The target is the exonuclease domain of human ISG20L2 (UniProt Q9H9L3).

Target sequence: PRKMVAIDCEMVGTGPKGHVSSLARCSIVNYNGDVLYDEYILPPCHIVDYRTRWSGIRKQHMVNATPFKIARGQILKILTGKIVVGHAIHNDFKALQYFHPKSLTRDTSHIPPLNRKADCPENATMSLKHLTKKLLNRDIQVGKSGHSSVEDAQATMELYKLVEVEWEEHLARNPP

Starting antibody Fv, numbered sequentially along each chain: VH: QVQLVQSGAEVKKPGASVKVSCKASGYTFTSYFMHWVRQAPGQGLEWVGWINPYSGDTFYAQKFRGRVTMTRDTSISTAYMELSRLRSDDTAVYYCARSGTYYYESGPRFDPWGRGTLVTVSS VL: QAVLTQPPSVSGAPGQRVTISCTGSSSDIGLGYDVHWYQQLPGTAPKLLIYDNSNRPSGVPDRFSGSKSGTSASLAITGLQAEDEADYYCQSYDYSLEGWVFGGGTQLTVL

Co-folded model of the target and the binder:
């Protein structure tokens, strides 16, 4: 059976007026929630806006951060050949400048059975915070000190497990 | 019927720029990536880059960065590719091609293709 | 320079079976990226022939089939017909190059 991991990334603002989102932290957990990777990442361009309120990234985190190209190589080696679970995962892949095979990708923001369990419309894009509160009775992303990508990756894996059997069977019958 | 209609052939001198258009019909233009692929005479296919017509985001193959600009006009469902500082080895047929959604894009299929626009660069 | 390796040419007599190989690397096909195949008739734009390794779009005869294993993919054409004479390209994604990559093309000649 193919191994499964969950990923979550935090972004900072680069480019004109800080409007470009660039990778500044990435966390990867295995099926049991054990941390496989958790690094602060130095973007290849100047950081204009740390977005700390949401990202949790501060200037001190960048002092010894892994350069983007090196971090990207490390991350992609971990993801290779595995089912990768994320929430709105296209943003994570965009920040990594990477396209994971679609047959090996699971996006908890777009799983109708998961939304049904949360009493949400099947086609709605629900936040990780909302789904986690409704389905796992946990508060994540609390306060204004920023998100924890480890916490978010763990929550994402737990959410997927709630629908894993049903959704994997669905995907087997309806290949992407 | 899904169609991609490209602008006509161009003849340019080295150092000039060319802008090729690709008008989409028969589908929701902003729901699919548009790619550009070129083919030099007697040669194979070479990917140039993509544009997301919804957001305007672009991504270019490394070889073309700094010389290519991809844009679109959503009001007329048209994508554009501009290549500057042309050289004789830029002589090629330039195709636009539609691909699937940018979510889960792991190697999307190109369907359909435009008929191509020949760009000839000669001194 | 093609990233994916295809034989430059293959040939077969009408009714025969031919195969066209497409060999990539650990950074493209070997990472699990799907392979797509295109047929290009002389003077025309490429046309999608096989997608996601083995699926046929509507209108493509079942004598065309595809497969993928390890770092390689294969296009098989059975019951070869004169109209199959064309150039064939495989295509995938390569994470090291950060882009879509094509094979160099295979010219199929029907004898």
């Amino acid at each position: 059976p193919r191994k499964m991991v969950a990923i979550d990334c935090e972004m900072v603002g680069t480019g004109p007026k800080g409007h470009v989102s660039s990778l500044a932290r990435c966390s990867i957990v295995n099926y049991n929630g054990d941390v496989l990777y958790d690094e602060y990442i130095l973007p290849p361009c100047h950081i204009v806006d740390y977005r700390t309120r949401w990202s949790g990234i501060r200037k001190q985190h960048m002092v010894n951060a892994t350069p983007f190209k090196i971090a990207r190589g490390q991350i992609l080696k971990i993801l290779t050949g595995k089912i990768v679970v994320g929430h709105a995962i296209h943003n994570d892949f965009k920040a990594l400048q990477y396209f994971h095979p679609k047959s090996l990708t699971r996006d908890t923001s777009h799983i109708p059975p998961l939304n049904r369990k949360a009493d949400c419309p099947e086609n709605a894009t629900m936040s990780l915070k909302h789904l986690t509160k409704k389905l796992l009775n946990r508060d994540i992303q609390v306060g204004k000190s920023g998100h924890s990508s480890v916490e978010d990756a763990q929550a994402t894996m737990e959410l997927y497990k709630l629908v894993e059997v049903e959704w994997e069977e669905h995907l087997a019958r309806n290949p992407p | 019927q899904v169609q991609l209609v490209q602008s006509g052939a161009e003849v340019k001198k080295p150092g000039a720029s060319v802008k090729v258009s690709c008008k989409a019909s028969g589908y929701t233009f902003t729901s699919y990536f548009m790619h550009w692929v070129r083919q030099a005479p007697g040669q194979g296919l070479e990917w140039v880059g993509w544009i997301n017509p919804y957001s305007g985001d672009t991504f270019y193959a490394q070889k073309f960065r700094g010389r290519v600009t991809m844009t679109r006009d959503t009001s007329i469902s048209t994508a554009y590719m501009e290549l500057s500082r042309l050289r004789s080895d830029d002589t090629a047929v330039y195709y636009c091609a539609r691909s699937g959604t940018y979510y889960y894009e792991s190697g999307p299929r190109f369907d359909p293709w435009g008929r191509g626009t020949l760009v000839t660069v000669s001194s | 320079q093609a990233v994916l390796t295809q034989p430059p040419s293959v040939s077969g007599a009408p009714g025969q079976r031919v195969t066209i190989s497409c060999t990539g690397s650990s950074s493209d096909i070997g990472l699990g990226y799907d392979v797509h195949w295109y047929q290009q008739l002389p003077g025309t734009a490429p046309k999608l022939l096989i997608y996601d390794n083995s699926n046929r779009p509507s209108g493509v005869p079942d004598r065309f089939s595809g497969s993928k294993s390890g770092t390689s993919a294969s296009l098989a054409i059975t019951g070869l017909q004169a109209e199959d004479e064309a150039d064939y390209y495989c295509q995938s994604y390569d994470y090291s190059l950060e882009g879509w990559v094509f094979g160099g093309g295979t010219q199929l000649t029907v004898l």

Nothing here is measured; all structures and effects on binding are a model's predictions.

## Candidate 1

The mutations are Y to H at heavy position 103 and Y to L at heavy position 104, both in CDR-H3. Their likely effect is that predicted binding gets neither stronger nor weaker. The model cannot place either antibody reliably on the target, so there are no contacts to compare. The starting design remains the baseline.

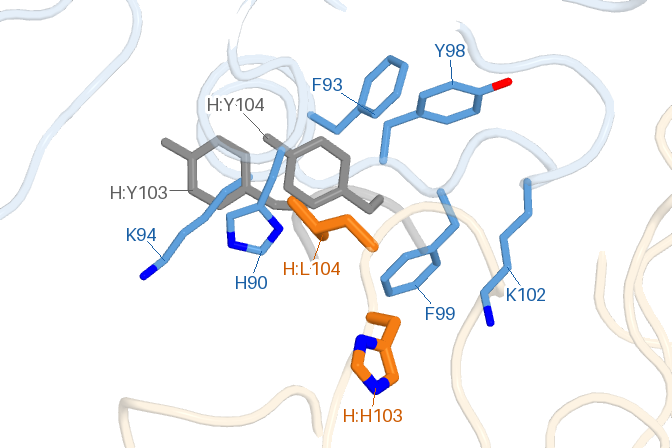
Heavy Y103 to H and Y104 to L near target H90, F93, K94, Y98, F99 and K102, with old side chains gray, new ones orange and target residues blue. Only one of the repeated predictions is pictured each time, with dashes for its possible hydrogen bonds; the description keeps to bonds found in a majority of the models.

## Candidate 2

Changing F to Y at heavy position 33, G to A at heavy position 107 and Y to S at light position 95 is predicted to improve binding greatly. A credible pose appears, though the mutated residues' contacts do not explain it. Heavy Y33 (CDR-H1) and A107 (CDR-H3) make no lasting contact, and light S95 (CDR-L3) only grazes target T80. All three mutations enter the baseline.

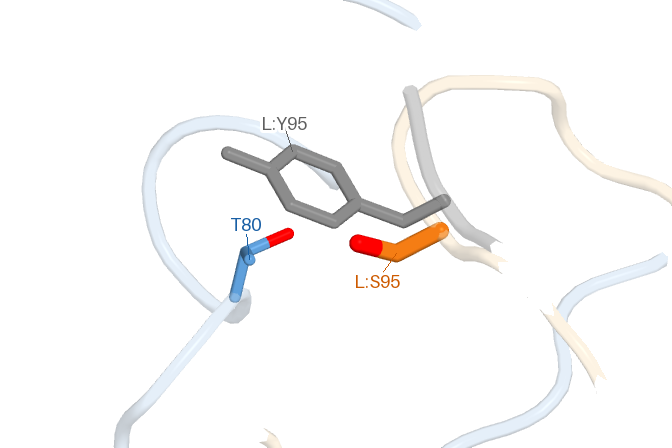
Light Y95 to S beside target T80.

## Candidate 3

This candidate changes Y to F at heavy position 33, D to L at heavy 57, T to E at heavy 58 and D to E at light 34. For this binder, the set is modelled as roughly binding-neutral.

In CDR-H2, heavy L57 trades a faint contact with target Q97 for packing against target F68 and K69. Heavy E58 adds a salt bridge and a backbone hydrogen bond to that lysine, and heavy F33 reaches target F99. However, the pose shifts: light positions 34 and 52 lose their salt bridges to target K102, and light Y33 and Y93 no longer rest on target F99. Gains and losses may cancel, and the baseline stays.

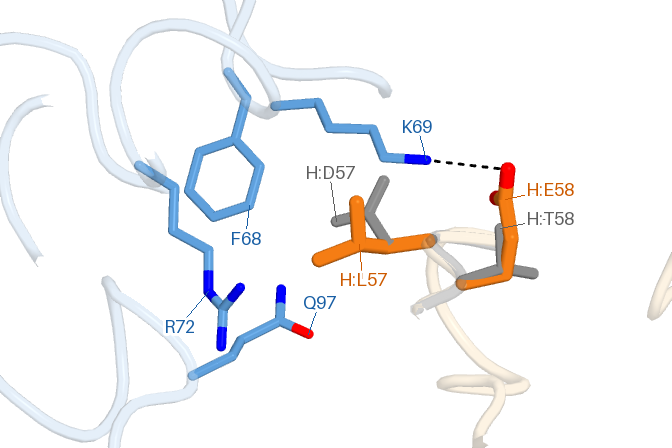
Heavy D57 to L and T58 to E with target F68, K69, R72 and Q97.

## Candidate 4

After S to T at heavy position 55 and A to G at heavy position 107, predicted affinity is about maintained. The pose moves, taking heavy 55 (CDR-H2) from target V20 to C45 and letting heavy G107 brush target F99. Heavy Y33 and W50 settle against target Q97, but the light chain loses packing on target F99 and a salt bridge to target R72. The exchange seems even, and neither mutation is kept.

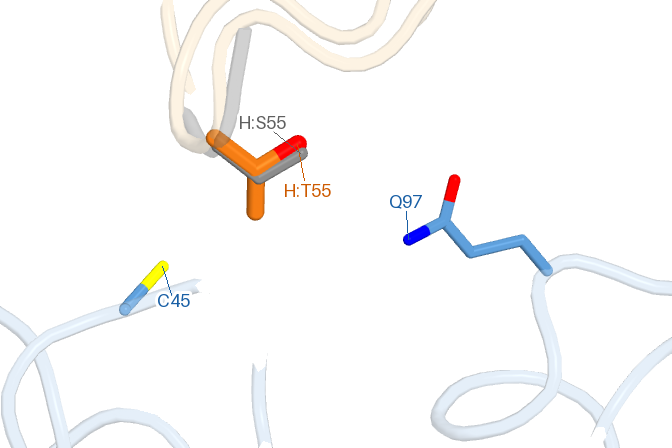
Heavy S55 to T with target C45 and Q97.

## Candidate 5

The heavy-chain set is S to E at position 55, E to D at position 105 and A to G at position 107. Its computed binding falls far below the baseline's. No reliable pose remains to show heavy 55 against target V20, or heavy 105 near target F99 and K102. A charge beside valine could be unfavorable, but no mutation is isolated here. The set is dropped.

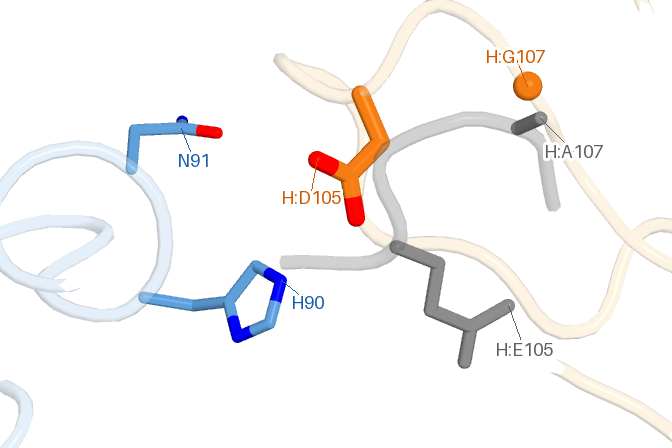
Heavy E105 to D and A107 to G with target H90 and N91.

## Candidate 6

The expected effect of D to F at heavy position 57, with A to G at heavy position 107, is much stronger binding. Heavy D57 hardly reached target Q97, whereas F57 lies against the helical target residues F68, K69 and R72. An aromatic ring suits both a neighboring phenylalanine and the hydrocarbon stems of lysine and arginine.

The pose shifts so that heavy Y33, W50 and N52 gather around target Q97, while light Y33 and Y93 give up contacts with target F99. Heavy G107 only skims target F99 and brought no evident gain in candidate 4, so heavy F57 is the likelier contributor, though it is not tested alone. Both mutations enter the baseline.

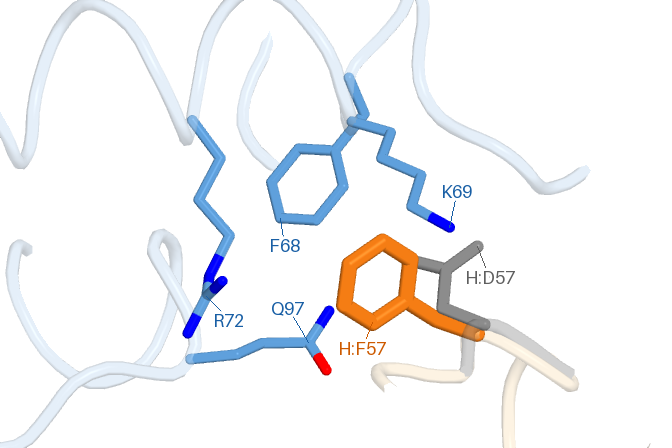
Heavy D57 to F with target F68, K69, R72 and Q97.

## Candidate 7

F to W at heavy position 59 probably makes little difference to predicted binding. The larger CDR-H2 ring rests on target K69, where the old one only grazed target K69 and R72. Heavy Y104 gains a hydrogen bond to target H90, while heavy Y103 loses one to the backbone of target H100. The added bulk brings no clear benefit and is not kept.

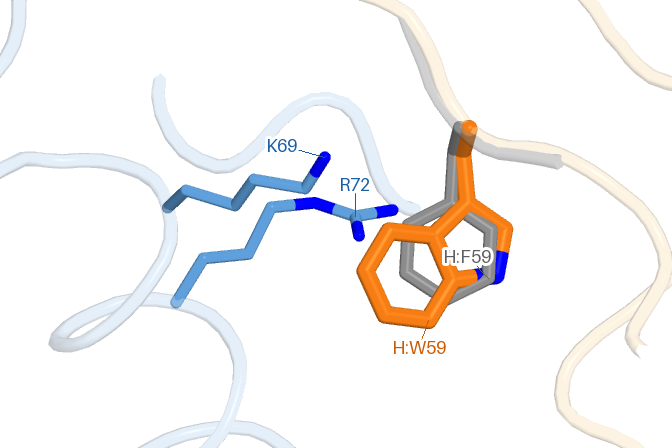
Heavy F59 to W with target K69 and R72.

## Candidate 8

For this binder, T to E at heavy position 58 is essentially binding-neutral in the model. Both residues make only marginal contact with target K69, and the salt bridge of candidate 3 does not appear. A nearby opposite charge is apparently not enough, even with some added packing elsewhere. The baseline stays.

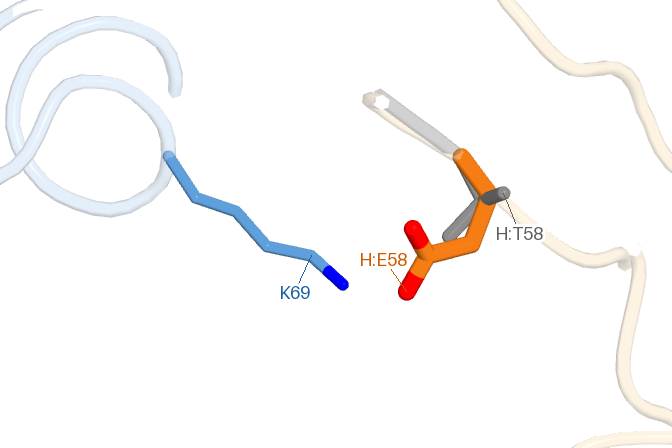
Heavy T58 to E beside target K69.

## Candidate 9

Following S to I at heavy position 55, F to D at heavy 57 and E to D at heavy 105, predicted affinity decreases sharply. Heavy I55 meets target V20, and heavy 105 still has no stable contact. Heavy D57 hydrogen-bonds to target Q97 but gives up the ring's contacts with target F68, K69 and R72. Heavy Y33 and N52 also lose interactions with target Q97. Losing the ring is a plausible cause, though not an isolated one. The set is dropped.

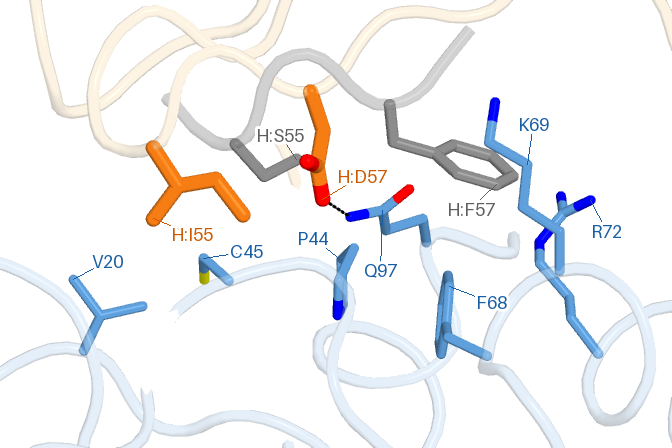
Heavy F57 to D and S55 to I with target V20, P44, C45, F68, K69, R72 and Q97.

## Candidate 10

The mutation is D to I at light position 34, in CDR-L1. It is predicted to underperform the baseline by a wide margin. The aspartate made only slight contact with target K102, yet isoleucine leaves no dependable pose. This suggests that a branched, nonpolar side chain is a poor neighbor for that positive charge. The baseline keeps light D34.

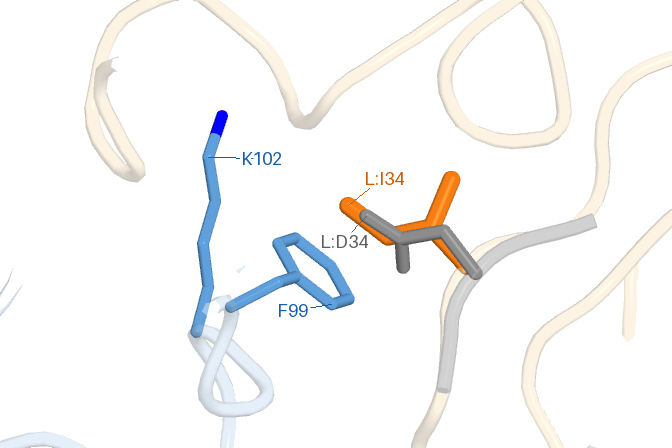
Light D34 to I with target F99 and K102.

## Candidate 11

The heavy chain changes S to A at position 55, F to D at position 57 and E to D at position 105. The expected effect is much weaker binding. Heavy F57 had covered target F68, K69 and R72, and now the complex cannot be placed with confidence. Candidate 9 shares the two aspartates, which casts suspicion on them without separating their effects. The baseline is unchanged.

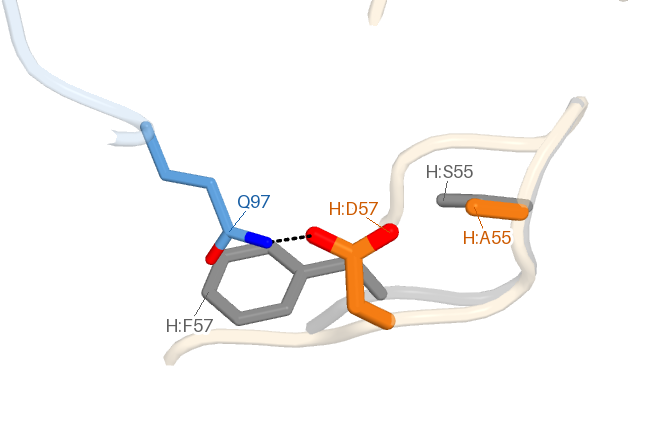
Heavy F57 to D and S55 to A with target Q97.

## Candidate 12

D to E at light position 34 probably improves binding slightly, according to the model. Where aspartate grazed target K102, glutamate lies along it and hydrogen-bonds to its backbone. The extra methylene seems to add reach while preserving the charge that isoleucine removed. Heavy Y54 and Y102 also gain packing against target T14 and N91, respectively. In candidate 3, with other mutations and another pose, this glutamate hardly reached the lysine, so context may matter. Light E34 joins the baseline.

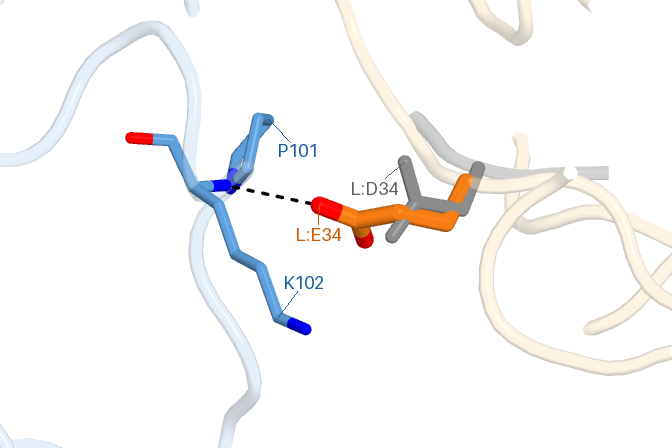
Light D34 to E with target P101 and K102.

## Candidate 13

For this binder, Y to F at heavy position 33 with F to L at heavy position 57 is computed to be about neutral. Heavy F33 still meets target Q97 without the hydroxyl. Heavy L57 keeps target F68 and K69, and heavy F59 takes over target R72, although heavy W50 and N52 lose packing against target Q97. Leucine appears adequate here, but it did not lift candidate 3 above a baseline with aspartate. Neither mutation is kept.

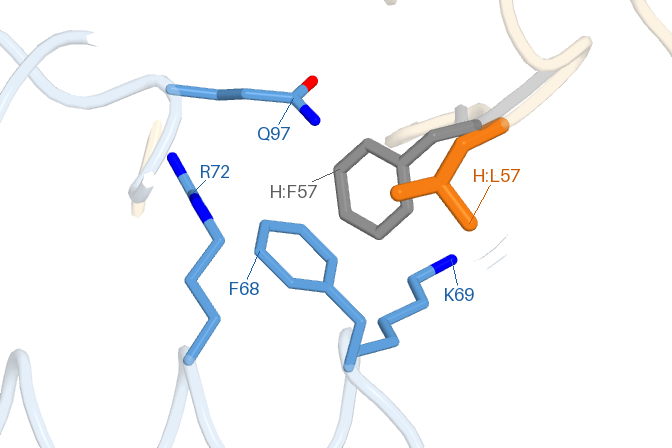
Heavy F57 to L with target F68, K69, R72 and Q97.

## Candidate 14

After Y to F at heavy position 33 and D to E at light position 52, predicted affinity stays near the baseline's. Heavy F33 adds target F99 to its contact with target Q97. Light E52 (CDR-L2) preserves the salt bridge to target K102 and adds packing there. Heavy Y54, Y102 and Y103 lose some packing, perhaps offsetting the gains. The baseline stays.

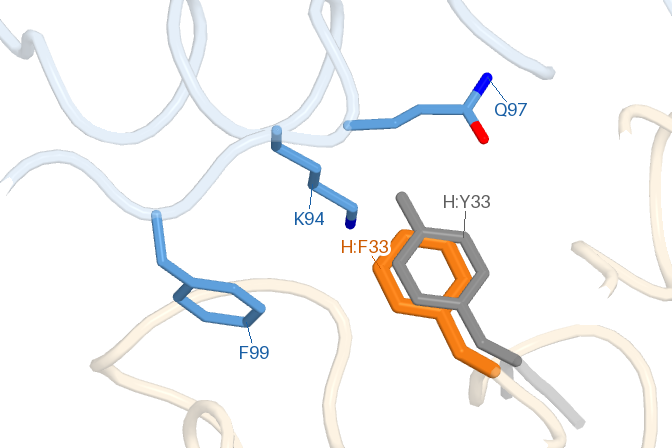
Heavy Y33 to F with target K94, Q97 and F99.

## What the predictions favor

The best design is candidate 12: VH: QVQLVQSGAEVKKPGASVKVSCKASGYTFTSYYMHWVRQAPGQGLEWVGWINPYSGFTFYAQKFRGRVTMTRDTSISTAYMELSRLRSDDTAVYYCARSGTYYYESGPRFDPWGRGTLVTVSS VL: QAVLTQPPSVSGAPGQRVTISCTGSSSDIGLGYEVHWYQQLPGTAPKLLIYDNSNRPSGVPDRFSGSKSGTSASLAITGLQAEDEADYYCQSYDSSLEGWVFGGGTQLTVL

It differs from the start at heavy Y33, heavy F57, light E34 and light S95. Its interface is confidently modelled, and its predicted binding is far better.

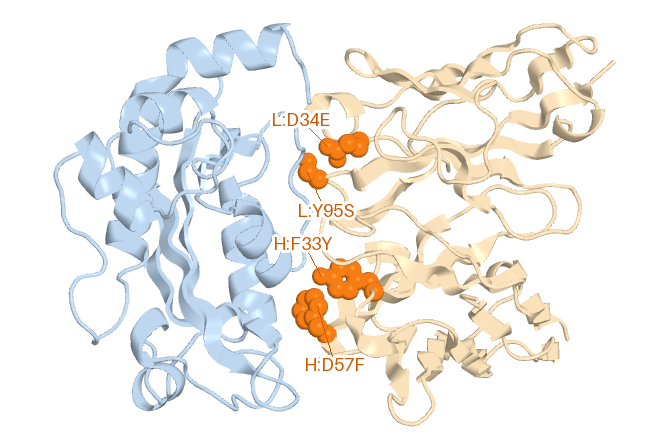
The whole final complex, with the target pale blue, the binder pale orange and side chains that differ from the start as orange spheres.

The predictions favor a hydrophobic side chain at heavy 57 against target F68, K69 and R72, either phenylalanine or, in some settings, leucine. Target Q97 is held by aromatic rings at heavy 33 and 50 and a hydrogen bond from heavy N52. Heavy Y54 covers target T14, G15, V20 and C45, the tyrosines at heavy 102 to 104 gather around target H90, and light Y33 meets target Y98 and P101. Most of these roles rest on modelled contacts rather than isolated mutations.

Target K102 favors acidic partners, with glutamate slightly ahead of aspartate at light 34 and either tolerated at light 52. Extra bulk at heavy 59 or a negative charge at heavy 58 offers no clear gain. The predictions argue against isoleucine at light 34 and, less certainly, against aspartate at heavy 57 or 105 and glutamate at heavy 55, whose setbacks come only in combinations.